The binder covered a surface of phosphopantetheine adenylyltransferase from Brucella abortus biovar 1 in which a helix with exposed tyrosine and methionine side chains lay beside loops and several basic residues. The starting design was a helical minibinder of 86 residues.

Target sequence: MTIAIYAGSFDPVTNGHIDVLKGALRLADQVIVAIGMHPGKKPLFSFDERVALIEASAKAVLHKDAARVSVIAFDGLVIDAARKHGAQLMVRGLRDGTDLDYEMQMAGMNGTMAPELQTVFLPADPAVRTITATLVRQIASMGGDIKPFVPVAVAAALNTKFKS

Starting design: MTPIEMSIDLLEELIFREGEAEYLGLAELARKIYEKDSSEEVQVQKIRFLIAIAERVRGEMPDPDSPDYRDIEELIRYLKRRLGLQ

Backbone model:
Amino acid sequence: MTIAIYAGSFDPVTNGHIDVLKGALRLADQVIVAIGMHPGKKPLFSFDERVALIEASAKAVLHKDAARVSVIAFDGLVIDAARKHGAQLMVRGLRDGTDLDYEMQMAGMNGTMAPELQTVFLPADPAVRTITATLVRQIASMGGDIKPFVPVAVAAALNTKFKS
Amino acid sequence: MTPIEMSIDLLEELIFREGEAEYLGLAELARKIYEKDSSEEVQVQKIRFLIAIAERVRGEMPDPDSPDYRDIEELIRYLKRRLGLQ
């Protein structure tokens, strides 16, 4: 049984994240979505909200394959979370050359510290390549239409967060 | 405190204020590697790693005129000069 870990803030989960998750499910039997906890910043969505949105979005988009997705929290190094949960693969999405440089440095460091953990890069589908949670939060805060960028449950949650 | 240690401290502050959760712990990781292995190859890797983190955090800053943006720009320039000296 192959387990992959997919780490990020997921604040909120976007169509870009779902694209990576679909690719990860082609590589592994189970995928752990690992939500990074930041004690110095207040996220737009609480941890419980992010879990609920990921679970609802996975069920809506992945159907029966959503049963192969689980969600955890981590605070610290992703390699420690990977070891704790028995992951063999670390999945990362790639959008552009700037991402590649950072991701190559990270993969090198993680590979030195945890040789048993294989980093795998998934190139972003062109349709979702520019989507980031930061961009989605900015558009939503300005009253823009976020429906093209996020799953339906996330769009509803964003509209609720930014109601006056 | 050495200039590289000051750079790590500044980067930790900027990550805490501006960075995503996934960057937390990475400056500490760089510090630990520096303390354990001072070989030239590891120091070059460490500086490259610090640059890569700083550039990602800069990309999350919305206002290029902010003091934090100026600080991270200067940090990146310093680290790149330091890398050229390695």

Binder helices 2 and 3 rested on target Tyr102, Met106, Met109, Met113 and Leu77. The stretch from the end of helix 1 into helix 2 met the target loop from His38 to Lys41 and formed salt bridges with target Arg92 and Arg137. All structures and outcomes were computed rather than measured, each effect coming from a comparison of predicted interfaces. Each candidate was made from, and compared with, the best design so far. Replaced residues always belong to the binder.

## Candidate 1

Ile33 to Leu altered a helix 2 residue that only grazed target Met109. Predicted binding was essentially unchanged, and the replacement was not kept. Leucine packed more fully against Met109, but this exchange of similar hydrophobic side chains brought no evident benefit alone.

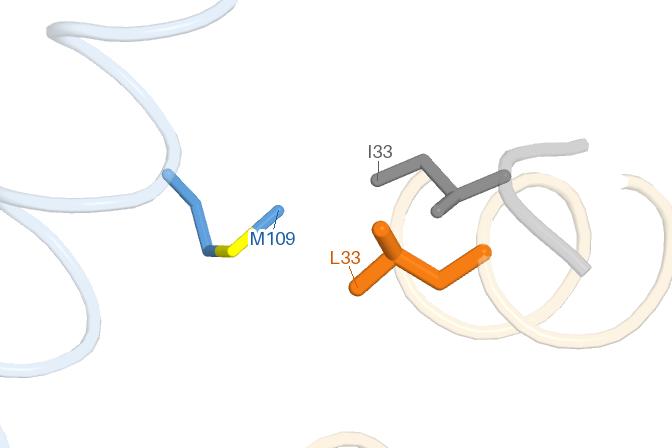
Ile33 to Leu beside target Met109, with the old side chain in gray, the new one in orange and the target in blue. Each close-up shows one of several predicted models, with close polar atoms joined by dashes; some don't hold up in repeat predictions, and the text doesn't count them.

## Candidate 2

Leu26 to Ser and Ile33 to Leu in helix 2 were combined with Lys46 to Val in helix 3. Leu26 had packed against target Met106, Ile33 had brushed Met109, and Lys46 had no consistent partner. The candidate ranked far higher and became the best design so far, carrying all three replacements forward.

Ser26 formed a hydrogen bond to target Tyr102, Leu33 lay against Met109, Thr112 and Met113, and Val46 just reached Met109. A small polar residue may have suited the tyrosine while letting the helices settle differently. Leu33 had done little alone, however, and the other replacements were not isolated, so none could take sole credit.

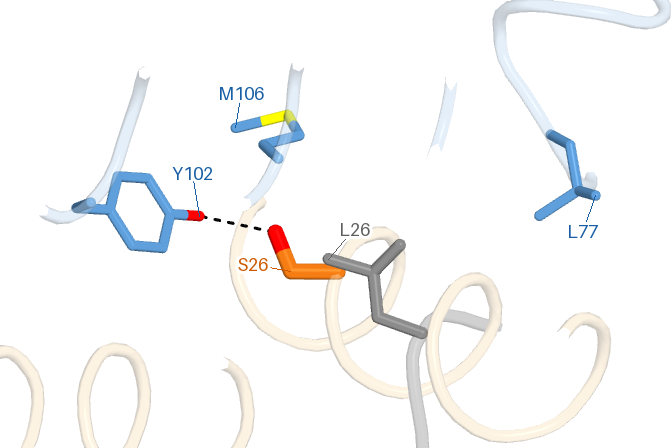
Leu26 to Ser with target Leu77, Tyr102 and Met106.

## Candidate 3

This candidate carried Leu24 to Arg, Leu29 to Phe and Phe49 to Ile. In helix 2, Leu24 had skimmed target His38 and Lys41, and Leu29 had contacted Leu77, Met109 and Asn110. Phe49, in helix 3, had covered target Tyr102, Gln105, Met106 and Met109. Predicted binding was greatly reduced. The binder could not be placed reliably, so crowding by the larger ring at position 29 remained a conjecture.

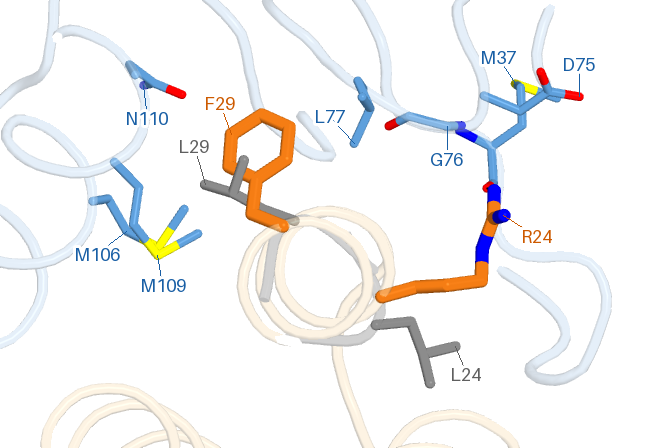
Leu29 to Phe and Leu24 to Arg, with target residues including Met37, Leu77 and Met109.

## Candidate 4

Ser26 to Leu, Leu29 to Met and Alanine's replacement in helix 3, Ala52 to Leu, were made together. Ser26 and Ala52 had both met target Tyr102, and Leu29 had rested on Leu77, Met109 and Asn110. The result ranked far lower. Leu26 packed against target Tyr102 and Met106 without the serine's hydrogen bond, Met29 exchanged Leu77 for Met113, and Leu52 added Gln105. Two larger side chains around the tyrosine may have shifted the binder, since helix 1 also lost its backbone hydrogen bonds to target Lys41.

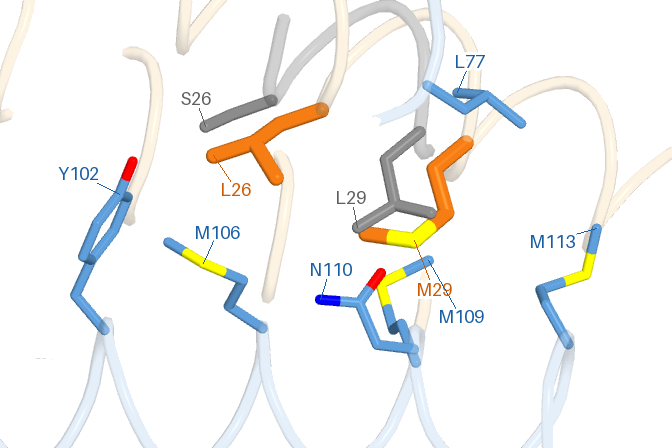
Leu29 to Met and Ser26 to Leu near target Leu77, Tyr102, Met106 and Met109.

## Candidate 5

Arg56 to Asn removed a helix 3 charge with mixed surroundings. The arginine had formed a salt bridge with target Asp99, bonded to the Thr98 backbone and leaned on Tyr102, but lay near the like charge of Arg95. The candidate ranked about the same and was set aside. Asn56 retained only the Tyr102 contact, so relief from repulsion may have offset the lost polar bonds.

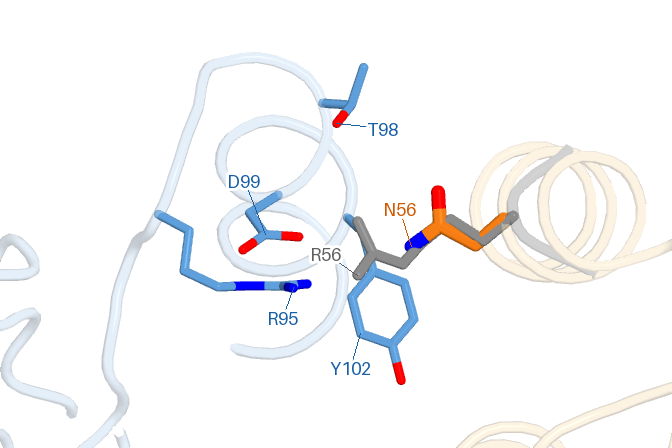
Arg56 to Asn with target Arg95, Thr98, Asp99 and Tyr102.

## Candidate 6

Phe16 to Ser in helix 1 accompanied Gln45 to Phe and Arg56 to Leu in helix 3. Phe16 had lain on target Gly40 and Lys41, Gln45 had hydrogen-bonded to Thr112 and the Gly108 backbone, and Arg56 had paired with Asp99. Predicted binding was reduced. Ser16 bonded to the target Gly40 backbone, while Phe45 packed against Gly108 and Met109, and Leu56 against Tyr102. The polar bonds lost from helix 3 perhaps outweighed these contacts.

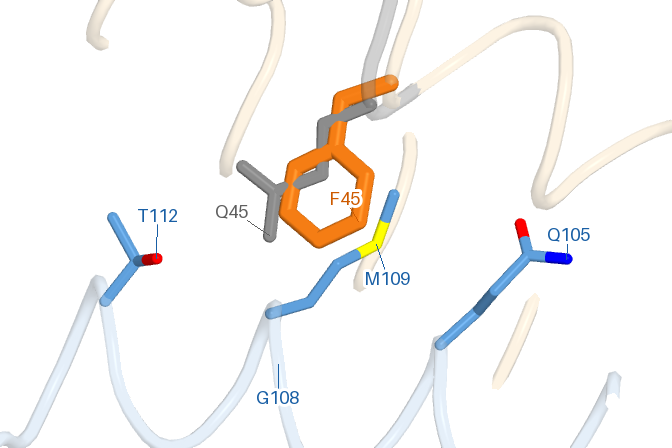
Gln45 to Phe beside target Gln105, Gly108, Met109 and Thr112.

## Candidate 7

Arg56 to Met replaced the arginine that lay among target Arg95, Thr98, Asp99 and Tyr102. Predicted binding was improved, making this the best design so far. Met56 packed against both Asp99 and Tyr102. Asparagine had also removed the repulsion from Arg95, without benefit, so the advantage probably came from combining neutrality with a long, flexible side chain that still reached both partners.

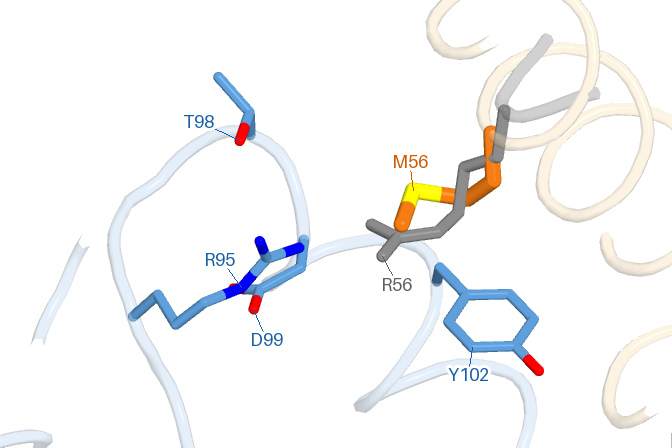
Arg56 to Met among target Arg95, Thr98, Asp99 and Tyr102.

## Candidate 8

Phe49 to Leu removed the helix 3 ring that spanned target Tyr102, Gln105, Met106 and Met109. This candidate ranked lower. Leucine kept all of these partners except Tyr102, and binder Ser26 and Leu29 gained contact with target Met106. It may have given up the ring's aromatic packing while still occupying much of its space.

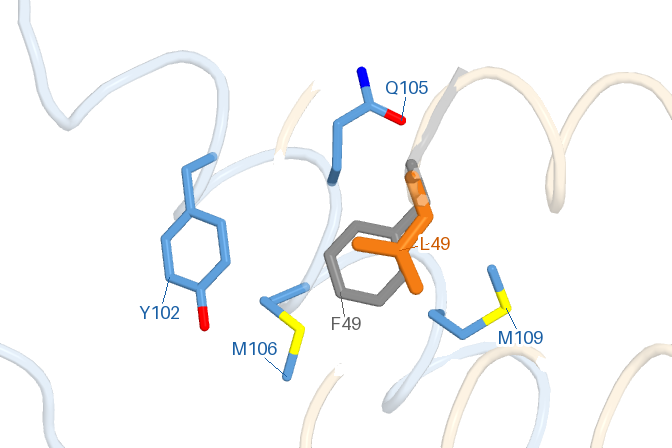
Phe49 to Leu with target Tyr102, Gln105, Met106 and Met109.

## Candidate 9

The replacements were Glu28 to Lys, Leu29 to Met and Gln45 to Tyr. Glu28 and Leu29 had met target Leu77 from helix 2, Leu29 and Gln45 had shared Met109, and Gln45 had bonded to Thr112. A large reduction in predicted binding followed. Lys28 drew back from target Leu77, Met29 added Ile79 and Met113, and Tyr45 bonded to the Met109 backbone instead of Thr112. Helix 1 lost its bonds to target Lys41 and engaged His38 and Pro39, suggesting an unfavorable shift that could not be traced to one replacement.

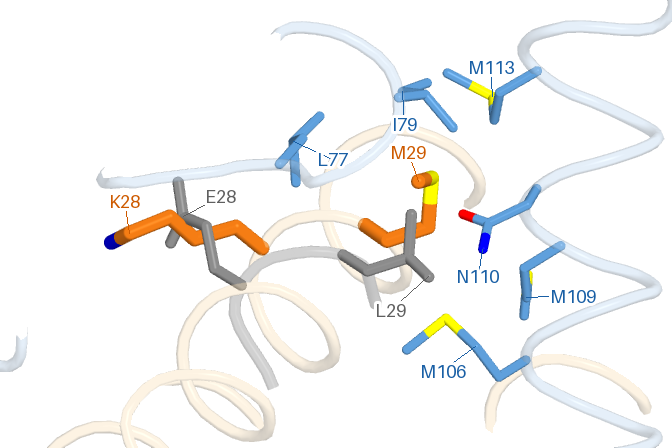
Leu29 to Met and Glu28 to Lys near target Leu77, Ile79, Met109 and Met113.

## Candidate 10

Ile15 to Trp in helix 1 was joined by Lys32 to Ile and Lys36 to His in helix 2. Ile15 had made a backbone hydrogen bond with target Lys41, Lys32 had lain against Leu77, and Lys36 had lightly touched Thr112 and Met113. The combination ranked far lower. No dependable bound arrangement emerged, leaving no contacts to explain the result.

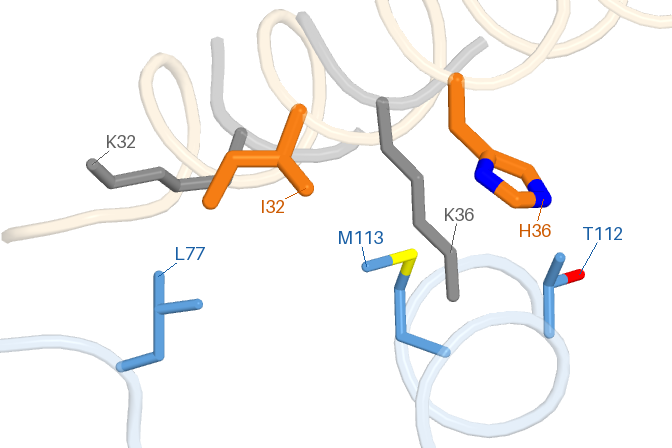
Lys32 to Ile and Lys36 to His with target Leu77, Thr112 and Met113.

## Candidate 11

Leu29 to Glu, Lys32 to Glu and Ala52 to Thr were introduced together. Leu29 had contacted target Leu77 and Met109, Lys32 had touched Leu77, and Ala52 had sat against Tyr102 and Gln105. Predicted binding was sharply reduced. Both glutamates still reached Leu77, but Glu29 exchanged Met109 for Met113, and Thr52 gained a hydrogen bond to Gln105. The cost of putting a carboxylate on a hydrophobic patch was a plausible contributor.

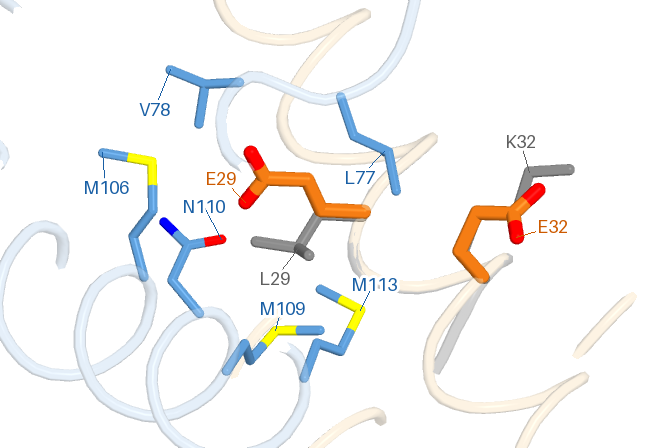
Leu29 to Glu and Lys32 to Glu near target Leu77, Met109 and Met113.

## Candidate 12

Gln45 to Lys changed the helix 3 residue that rested on target Met109 and hydrogen-bonded to Thr112. The ranking hardly moved, and glutamine was retained. Lysine made only glancing contact with target Gln105, Met109 and Thr112, which suggested that the hydrogen bond contributed little.

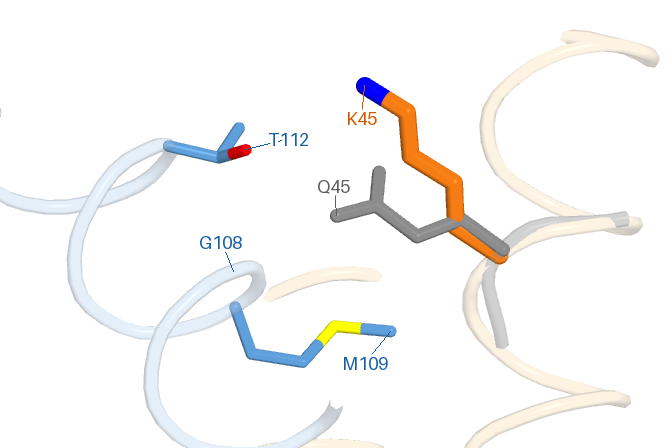
Gln45 to Lys beside target Gly108, Met109 and Thr112.

## Candidate 13

Leu29 to Met was made alone, at the helix 2 contact with target Leu77 and Met109. Predicted binding was effectively unchanged, so leucine stayed. Methionine held both partners and added target Met106 and Asn110, while binder Ser26 lost its packing against target Tyr102. The site seemed to accept either aliphatic side chain, implying that the losses in candidates 4 and 9 involved the accompanying replacements.

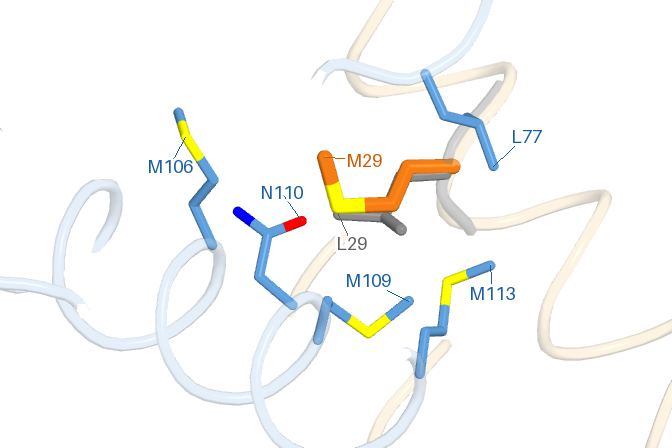
Leu29 to Met with target Leu77, Met106, Met109, Asn110 and Met113.

## Candidate 14

Glu22 to Gly, Tyr23 to Glu and Ala30 to Arg all lay in helix 2. Glu22 had been in marginal contact with target Gly8, Ser9, His38 and Arg92, Tyr23 had packed against Tyr102, and Ala30 had brushed Met109. The candidate ranked far lower, and its position on the target was uncertain. Glycine's poor helix propensity, the missing aromatic ring and a bulky charge near Met109 were all possible causes.

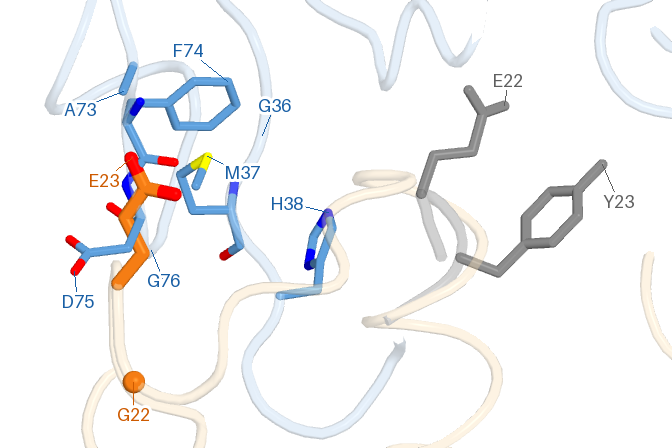
Tyr23 to Glu and Glu22 to Gly, laid onto the earlier design's pose, with target residues including Met37, His38 and Asp75.

## Candidate 15

Phe49 to Ala left a methyl group in place of the ring that covered target Tyr102, Gln105, Met106 and Met109. The candidate ranked higher and became the best design so far. Ala49 touched only Met109, but binder Leu29, Ala30 and Ile53 gained packing against target Asn110, Met109 and Met106, respectively. Because leucine had ranked lower here, smaller was not steadily better. Perhaps only alanine freed enough room for neighboring residues to close in and compensate for the ring.

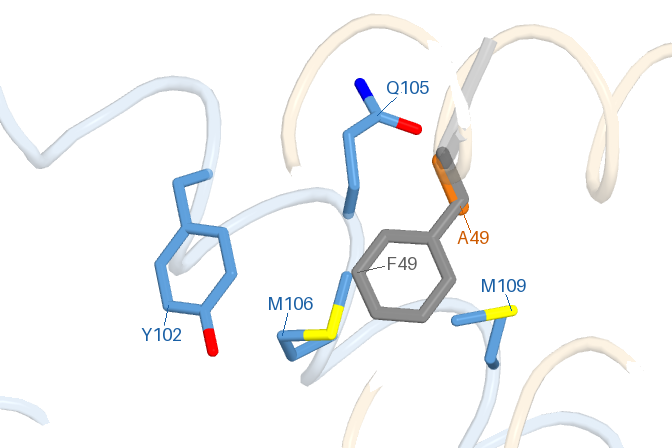
Phe49 to Ala among target Tyr102, Gln105, Met106 and Met109.

## Candidate 16

Glu20 to Leu, in the loop after helix 1, was combined with Leu29 to Glu and Ala52 to Thr. Glu20 had hydrogen-bonded to target Thr134 and formed a salt bridge with Arg137. Leu29 had met target Leu77, Met109 and Asn110, and Ala52 had met Tyr102 and Gln105. Predicted binding was much reduced.

Leu20 found no lasting partner, Glu29 left target Met109 while bonding to Asn110, and Thr52 added Asp101. The helix 1 bonds to target Lys41 also disappeared. The lost salt bridge may have contributed, although the other two replacements had also appeared in the low-ranking candidate 11.

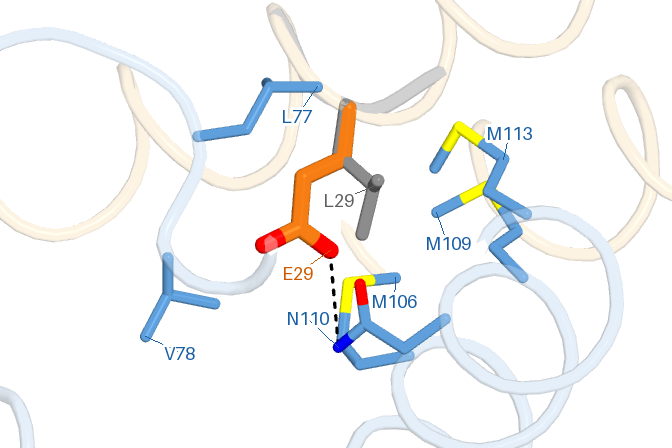
Leu29 to Glu near target Leu77, Met109, Asn110 and Met113.

## Candidate 17

Phe16 to Glu replaced the helix 1 ring lying on target Gly40 and Lys41. The candidate ranked about level with the best design so far and was not adopted. Glutamate kept the Gly40 contact and the backbone hydrogen bond to Lys41, so the main chain probably mattered more here than the ring.

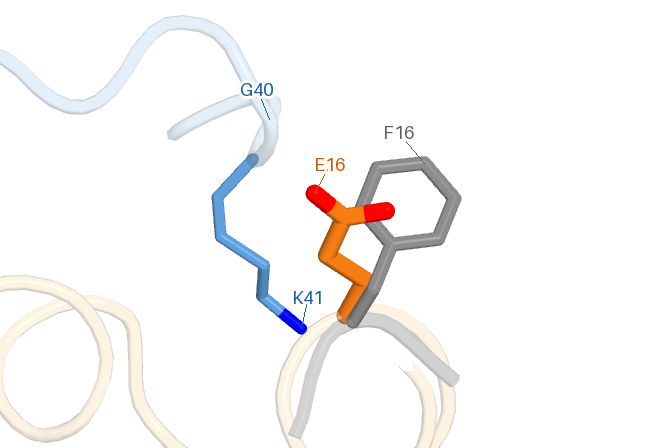
Phe16 to Glu beside target Gly40 and Lys41.

## Candidate 18

Arg48 to Thr shortened a helix 3 side chain that scarcely reached target Gln105. With predicted binding about the same, the replacement was not carried forward. Threonine packed against Gln105, apparently too peripheral a contact to affect the ranking.

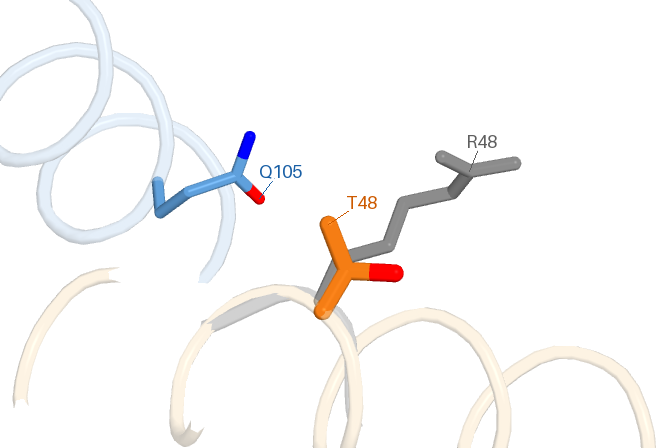
Arg48 to Thr with target Gln105.

## Final design and preferences of the target

Candidate 15 was the best design overall. It carried Leu26 to Ser, Ile33 to Leu, Lys46 to Val, Phe49 to Ala and Arg56 to Met, ranked far higher than the start, and had a confidently predicted interface.

Final design: MTPIEMSIDLLEELIFREGEAEYLGSAELARKLYEKDSSEEVQVQVIRALIAIAEMVRGEMPDPDSPDYRDIEELIRYLKRRLGLQ

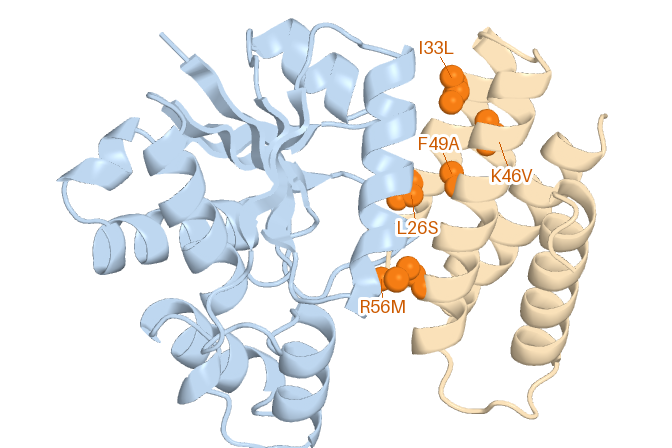
The final complex, with the target in pale blue, the binder in pale orange and side chains that differ from the start as orange spheres.

The predictions favored a close fit around target Tyr102, provided by binder Tyr23, Ser26, Ala52, Ile53 and Met56. Single replacements supported a long, uncharged methionine at position 56 and alanine, rather than leucine or phenylalanine, at nearby position 49. Support for a small polar residue at 26 and a small one at 52 came only from combinations. The patch formed by target Leu77, Met109 and Met113 was suited by aliphatic side chains, with leucine or methionine at binder position 29 and leucine at 33.

At the basic edge, the favored design paired acidic Glu20 and Glu22 with target Arg137 and Arg92, and made backbone hydrogen bonds from positions 15, 16 and 19 to target Lys41. Binder positions 16, 45 and 48 each tolerated a polar replacement. The predictions disfavored combinations that put a charge or an aromatic ring at 29, enlarged 26 or 52, removed the acids at 20 or 22, or drew helix 1 away from target Lys41.